Engineer: The surface this minibinder covers is a patch of loops, a strand and nearby helices on arsenate reductase (glutaredoxin) from Gammaproteobacteria.

The target sequence is: MCLINIYHNPKCSKSRKTLEILRKKKKKPKVIHYLIETPKDFELIRIANMLNKKVSEIVRVKDISIERERLLLSMDNYSISRWLSDNPKYIERPIVINHKKNKAVICRPPEKVLEVL

The starting binder is: DLPLKIFLLLVTKYVEQQANEKFYEISGDIVEIGNSLSKAGIPAEKTIEIIYKLVPELQKKEGLSKKEIKQFNQLMKDVKKEHEEKVKKLNQ

Here is the predicted structure of the unmutated complex.
């Protein structure tokens, strides 16, 4: 019975450490490799809602050009979710969802995962 | 496409069993190459073929030792075997 999902990028050390914490707590999460099995636009909206965030707030803006960031700020929530689904490298990670508690968190730092356990 | 996604997930699975930072980097490059070629409309079989031809270059870029090259080559052989088995089941 898999009640916890982690949206995981193996190249990301914070994503790996978050997964390590979950396994150490014996949680047996479903690992979603979002760069391979990318969430659709409606799924990204749902994830953002569970985080109490707009989709724009789960975009990795640090490496985005100022022009692209301005473009994203002018777009509605659904348009951003479609763009993010088409450009999954810009999804902030890791995201952990506890479906039993209906809570989600961006685990930066990794120890924030404890907030939804 | 599904055969490519299966291949990429298998690479990720086998790399995670090794816990080697250089292998994580190579697997990330493989995923990026796979997604890029798929987006360009290249079929899964050709995409996988191209990836296998690029493996030596990716290993050289990461500075793998002779021992690490042998380990990664065996990993990719195991991926190939399991991928062929899973794809064969899809065609039944």
């Amino acid at each position: 019975m898999c009640l916890i999902n982690i949206y995981h990028n193996p190249k990301c050390s914070k994503s790996r450490k978050t997964l390590e914490i979950l396994r150490k707590k014996k949680k047996k999460p479903k690992v979603i490799h979002y760069l391979i099995e990318t969430p659709k636009d409606f799924e990204l909206i749902r994830i953002a809602n569970m985080l109490n965030k707009k989709v724009s707030e789960i975009v990795r803006v640090k490496d985005i050009s100022i022009e692209r960031e301005r473009l994203l700020l002018s777009m509605d929530n659904y348009s951003i979710s479609r763009w993010l689904s088409d450009n999954p490298k810009y999804i902030e990670r890791p995201i952990v969802i506890n479906h039993k508690k209906n809570k989600a968190v961006i685990c930066r730092p990794p120890e924030k995962v404890l907030e939804v356990l | 496409d599904l055969p490519l996604k299966i291949f990429l997930l298998l690479v990720t699975k086998y790399v995670e069993q090794q816990a080697n930072e250089k292998f994580y980097e190579i697997s990330g490059d493989i995923v990026e190459i796979g997604n890029s070629l798929s987006k360009a409309g290249i079929p899964a079989e050709k995409t996988i073929e191209i990836i296998y031809k690029l493996v030596p270059e990716l290993q050289k870029k990461e500075g793998l030792s002779k021992k690490e090259i042998k380990q990664f080559n065996q990993l990719m052989k195991d991926v190939k075997k399991e991928h062929e088995e899973k794809v064969k089941k899809l065609n039944q």

Analyst: That patch includes the target's nonpolar P10, L35 and I36, along with H33, basic K11, R16 and R23, and acidic E37 and D86. Every structure and shift in binding here is a computational prediction, not an observation.

Engineer: The first trial is E16K, in the binder's first helix, where the glutamate grazes target H8. What happens?

Analyst: Computed binding goes down sharply, and no reliable pose emerges. Lysine may be repelled by the target's nearby R23.

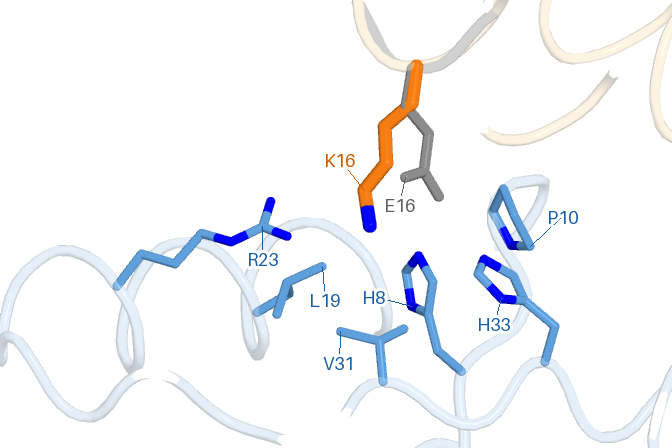
E16K overlaid on the earlier pose, with the old side chain gray, the new one orange and target residues, including H8 and R23, blue. Throughout, dashed lines are the polar contacts of just the one model drawn; only those that persist from model to model count as bonds in the text.

Engineer: What about L8E+L9G+E16D? Both first-helix leucines rest against target I36, L9 also meets target H33 and E37, and E16 skims target H8.

Analyst: The set is expected to reduce affinity greatly, leaving the binder's placement uncertain. Lost nonpolar contact is a plausible cause, though no change is isolated.

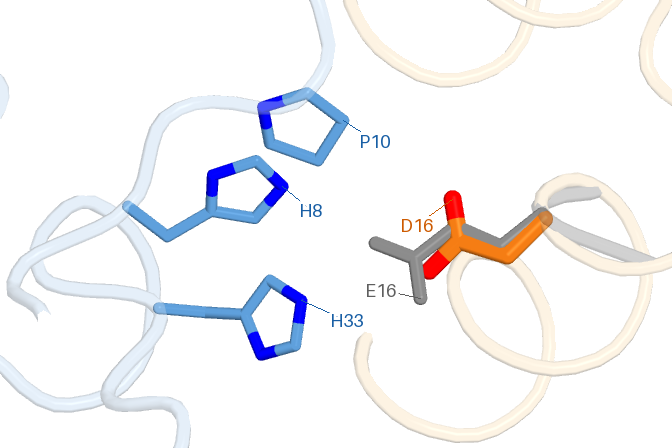
E16D overlaid on the earlier pose, near target H8, P10 and H33.

Engineer: L9K+E21Y+E25K changes L9 again, plus two second-helix glutamates that pair with target R16 and K11, respectively.

Analyst: It is predicted to diminish binding severely, with no dependable pose. Removing two salt bridges while adding positive charge probably suits this basic stretch poorly.

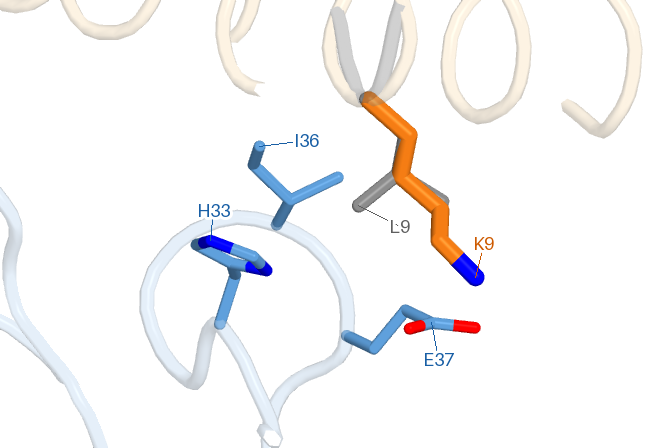
L9K overlaid on the earlier pose, beside target H33, I36 and E37.

Engineer: And L8F+E21D+D29L? L8 contacts target I36, E21 pairs with target R16, and second-helix D29 brushes target K11.

Analyst: Computed binding goes far down, and the pose is unresolved. Phenylalanine might crowd I36, or aspartate fall short of R16.

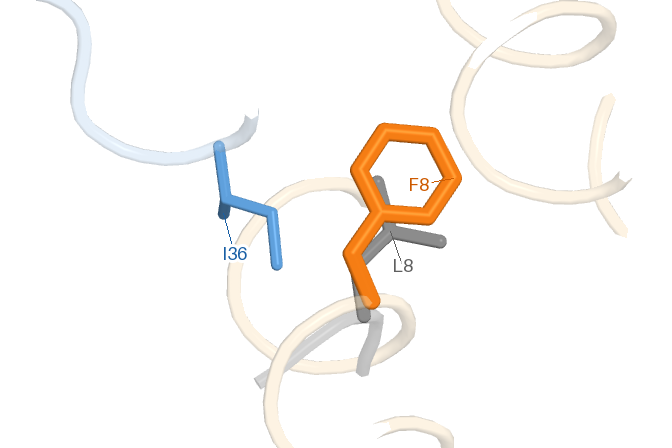
L8F with target I36.

Engineer: Y24Q replaces a second-helix tyrosine lying against target P10 and R16.

Analyst: That alone is expected to reduce affinity sharply. No clear pose remains, but glutamine presumably cannot replace a broad ring against proline and arginine.

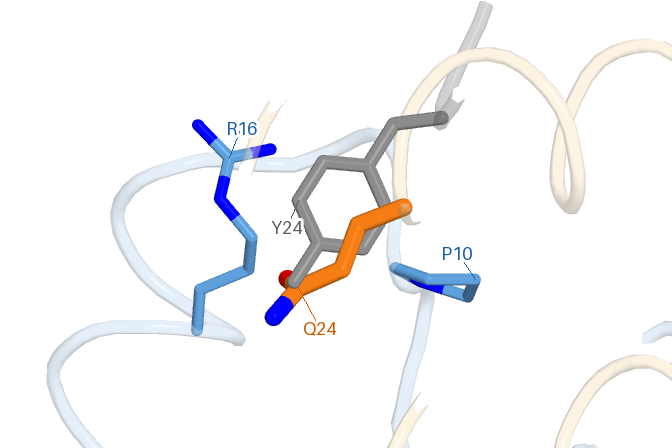
Y24Q with target P10 and R16.

Engineer: How does T12V fare? This first-helix threonine sits against target P10 and H33.

Analyst: Computed binding goes up, and V12 enters the working design. Valine keeps both contacts and adds target I36. Swapping a hydroxyl for a methyl likely suits this nonpolar spot while preserving shape.

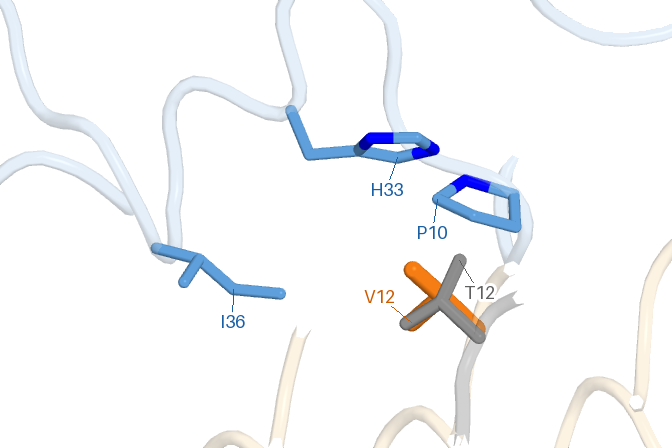
T12V with target P10, H33 and I36.

Engineer: Next is K5Q+L9A+E16D, all in the first helix. K5 touches target I36, L9 spans target H33, I36 and E37, and E16 now pairs with target R23.

Analyst: Against the new working design, this is predicted to diminish binding greatly. The pose is uncertain; shorter side chains may weaken both packing and charge pairing.

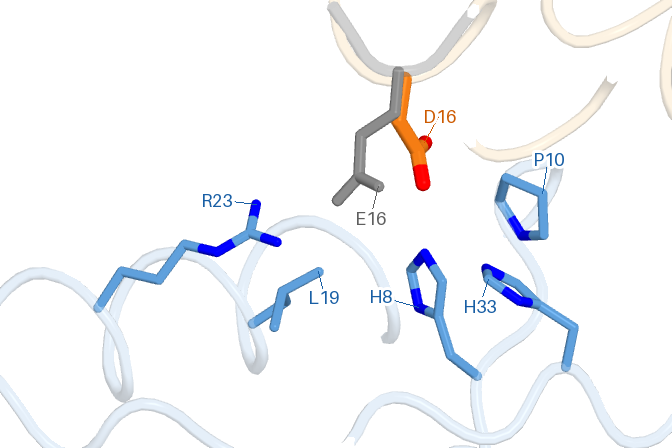
E16D with target H8, P10, L19, R23 and H33.

Engineer: What does L9K do alone, given the leucine's contacts with target H33, I36 and E37?

Analyst: It is expected to reduce affinity. Lysine keeps I36 and forms a salt bridge with E37 but loses H33, while binder Y24 gains contact with target K11. Those gains apparently cannot replace leucine's packing.

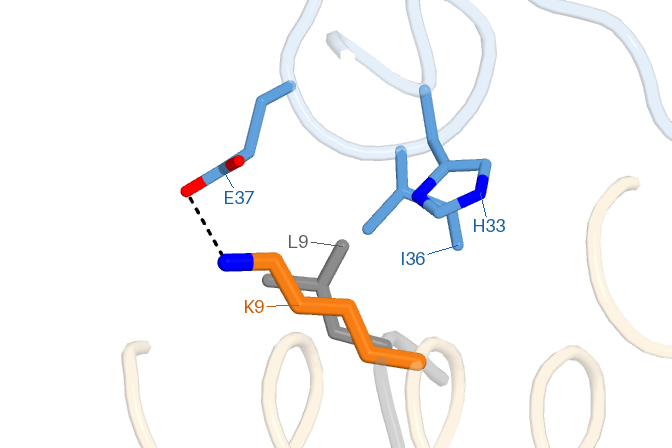
L9K with target H33, I36 and E37.

Engineer: K39Y changes a second-helix lysine that just reaches target D86.

Analyst: Computed binding goes down. Tyrosine finds no lasting contact, and may forfeit a weak attraction to the acidic D86.

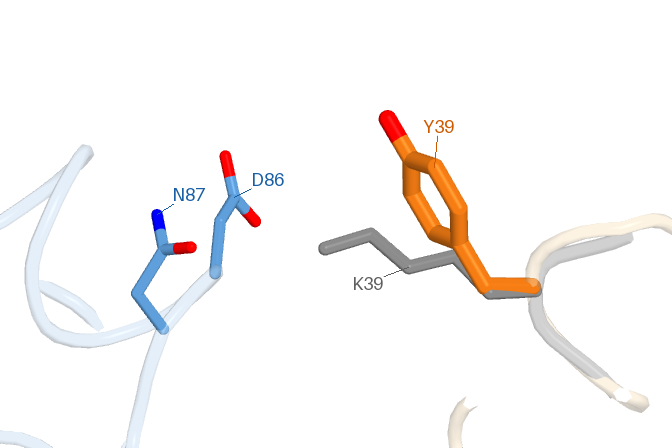
K39Y with target D86 and N87.

Engineer: And N35M? This second-helix asparagine hydrogen-bonds to the backbone of target L35.

Analyst: The change is predicted to boost binding and joins the working design. Methionine gives up the hydrogen bond and only grazes target L35 and I36. A flexible nonpolar chain may suit them, though such light contacts explain little.

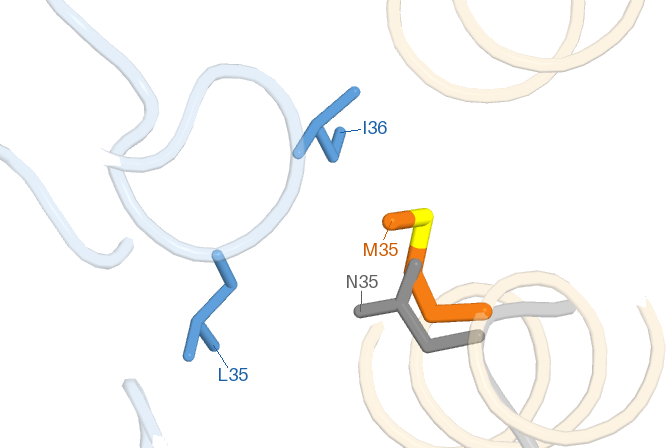
Binder N35M with target L35 and I36.

Engineer: How does E16K fare in this background, where the glutamate hydrogen-bonds to target H8?

Analyst: Computed binding again goes down steeply, without a trustworthy pose. Lysine cannot accept a hydrogen bond through its charged amine, and repulsion from target R23 remains plausible.

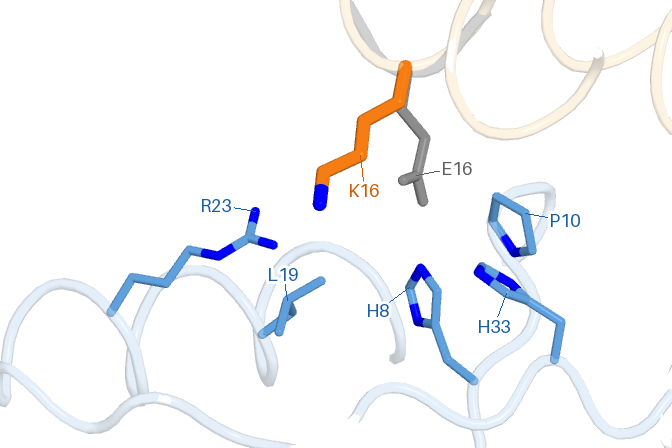
E16K with target H8, P10, L19, R23 and H33.

Engineer: L8H swaps one of the leucines resting on target I36.

Analyst: It is expected to reduce affinity greatly. Histidine still meets I36, and binder M35 settles against it too, so the contacts do not explain the drop. A polar ring may simply match isoleucine less well.

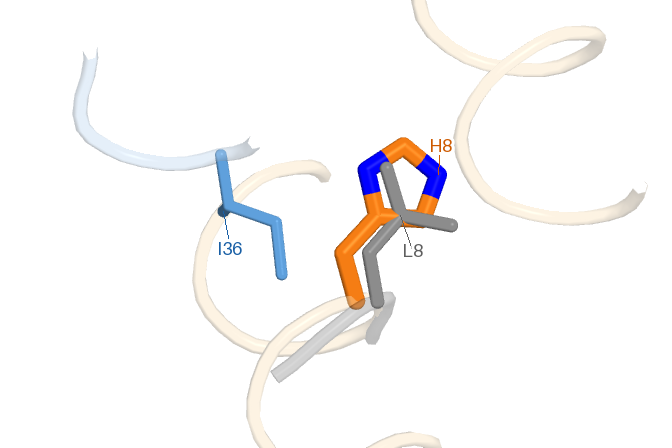
L8H with target I36.

Engineer: What about D1N+Q17K+I26V? These sit at the binder's amino terminus, first helix and second helix, none in steady contact with the target.

Analyst: Together they are expected to enhance affinity, and the working design takes all three. The new residues make no steady contact either, so the cause and each change's share remain unclear.

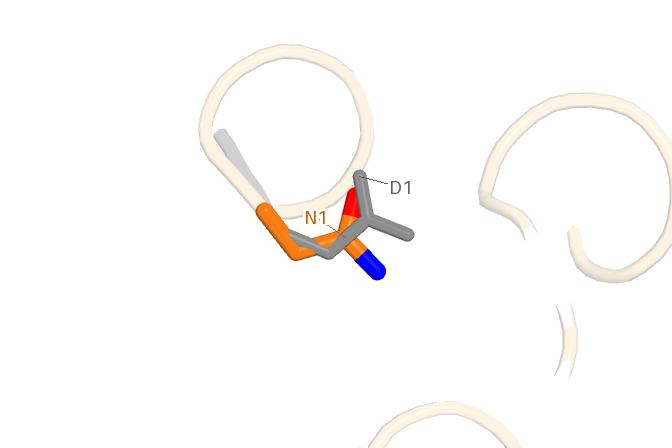
D1N, with no target residue close enough to draw.

Engineer: M35L replaces the binder methionine that lightly touches target L35 and I36.

Analyst: Computed binding goes down a long way. The leucine brushes only target L35, and binder K39 loses a hydrogen bond it makes in the working design to the backbone of target D86. A branched chain may shift how this helix sits.

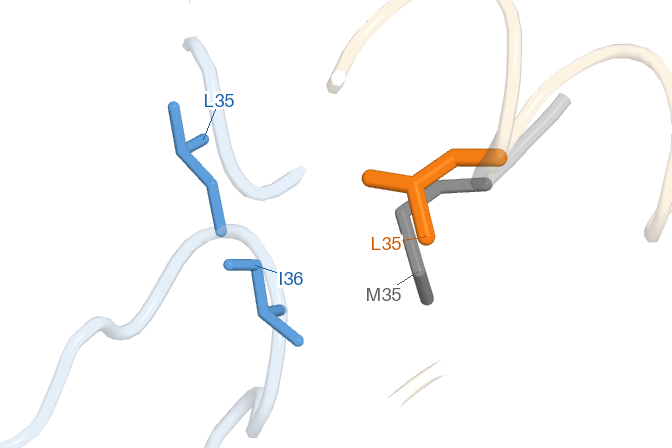
Binder M35L with target L35 and I36.

Engineer: And K5I+E16D+Y24W? K5 lies against target I36, E16 pairs with target R23, and Y24 covers target P10 and R16.

Analyst: The combination is predicted to diminish binding strongly. The I36 contact and R23 salt bridge persist, and binder D29 gains a bridge to target K11. Tryptophan keeps R16, but both it and binder V12 lose P10. Uncovering that proline may be the cost, though no single change can be blamed.

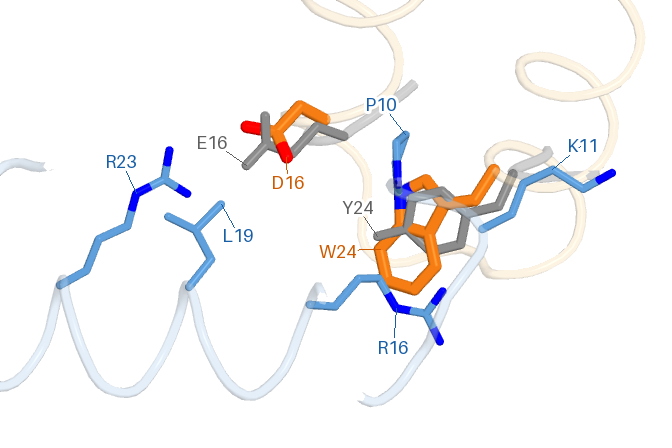
Y24W and E16D with target P10, K11, R16, L19 and R23.

Engineer: K5G+L8A+E21Y alters two residues touching target I36 and the partner of target R16.

Analyst: Computed binding goes down heavily, with no credible pose. Smaller side chains probably expose I36, glycine can loosen a helix, and tyrosine lacks the charge to pair with R16.

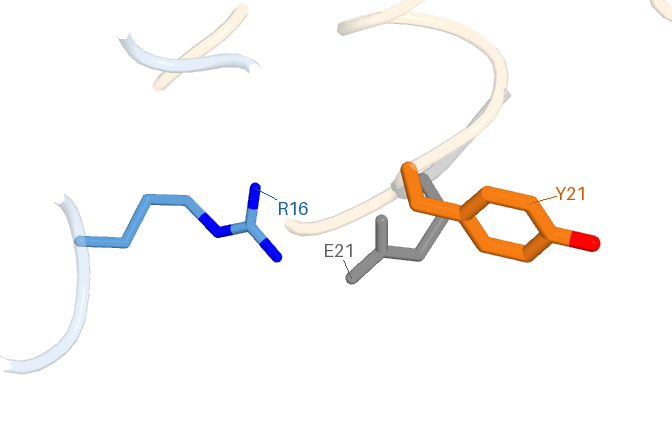
E21Y overlaid on the earlier pose, beside target R16.

Engineer: Which design comes out best overall?

Analyst: The one carrying D1N+T12V+Q17K+I26V+N35M. Its interface is confidently modelled, and these changes are expected to enhance affinity greatly over the start.

Its sequence is: NLPLKIFLLLVVKYVEKQANEKFYEVSGDIVEIGMSLSKAGIPAEKTIEIIYKLVPELQKKEGLSKKEIKQFNQLMKDVKKEHEEKVKKLNQ

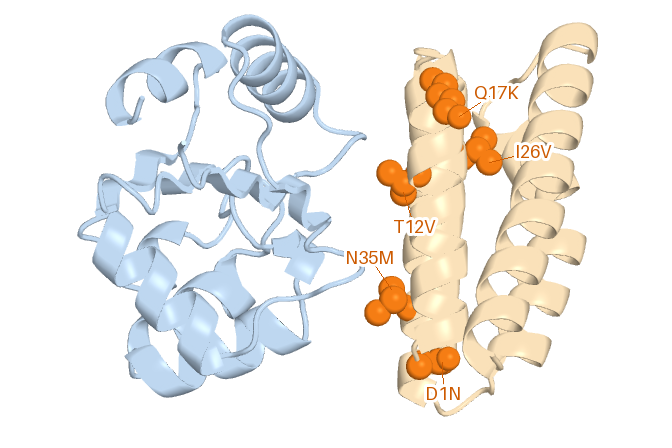
The final complex, with the target pale blue, the binder pale orange and side chains that differ from the start as orange spheres.

Engineer: So what does this target want from a binder?

Analyst: The predictions favor nonpolar packing bordered by salt bridges. Binder K5, L8, L9 and V31 surround target I36, with leucine preferred at 8 and 9. Valine at 12 covers target P10 and H33, and tyrosine at 24 spans target P10 and R16. Binder E16, E21 and E25 pair with target R23, R16 and K11, respectively, although only E16 is tested alone. At the edge, methionine is favored at binder position 35, and lysine at 39 reaches the backbone of target D86.

On the binder, the predictions argue against positive charge at 16, polar replacements for L8 and L9, glutamine at 24, leucine at 35 and tyrosine at 39. They also suggest keeping target P10 and H33 covered, even when an alternative offers an extra salt bridge.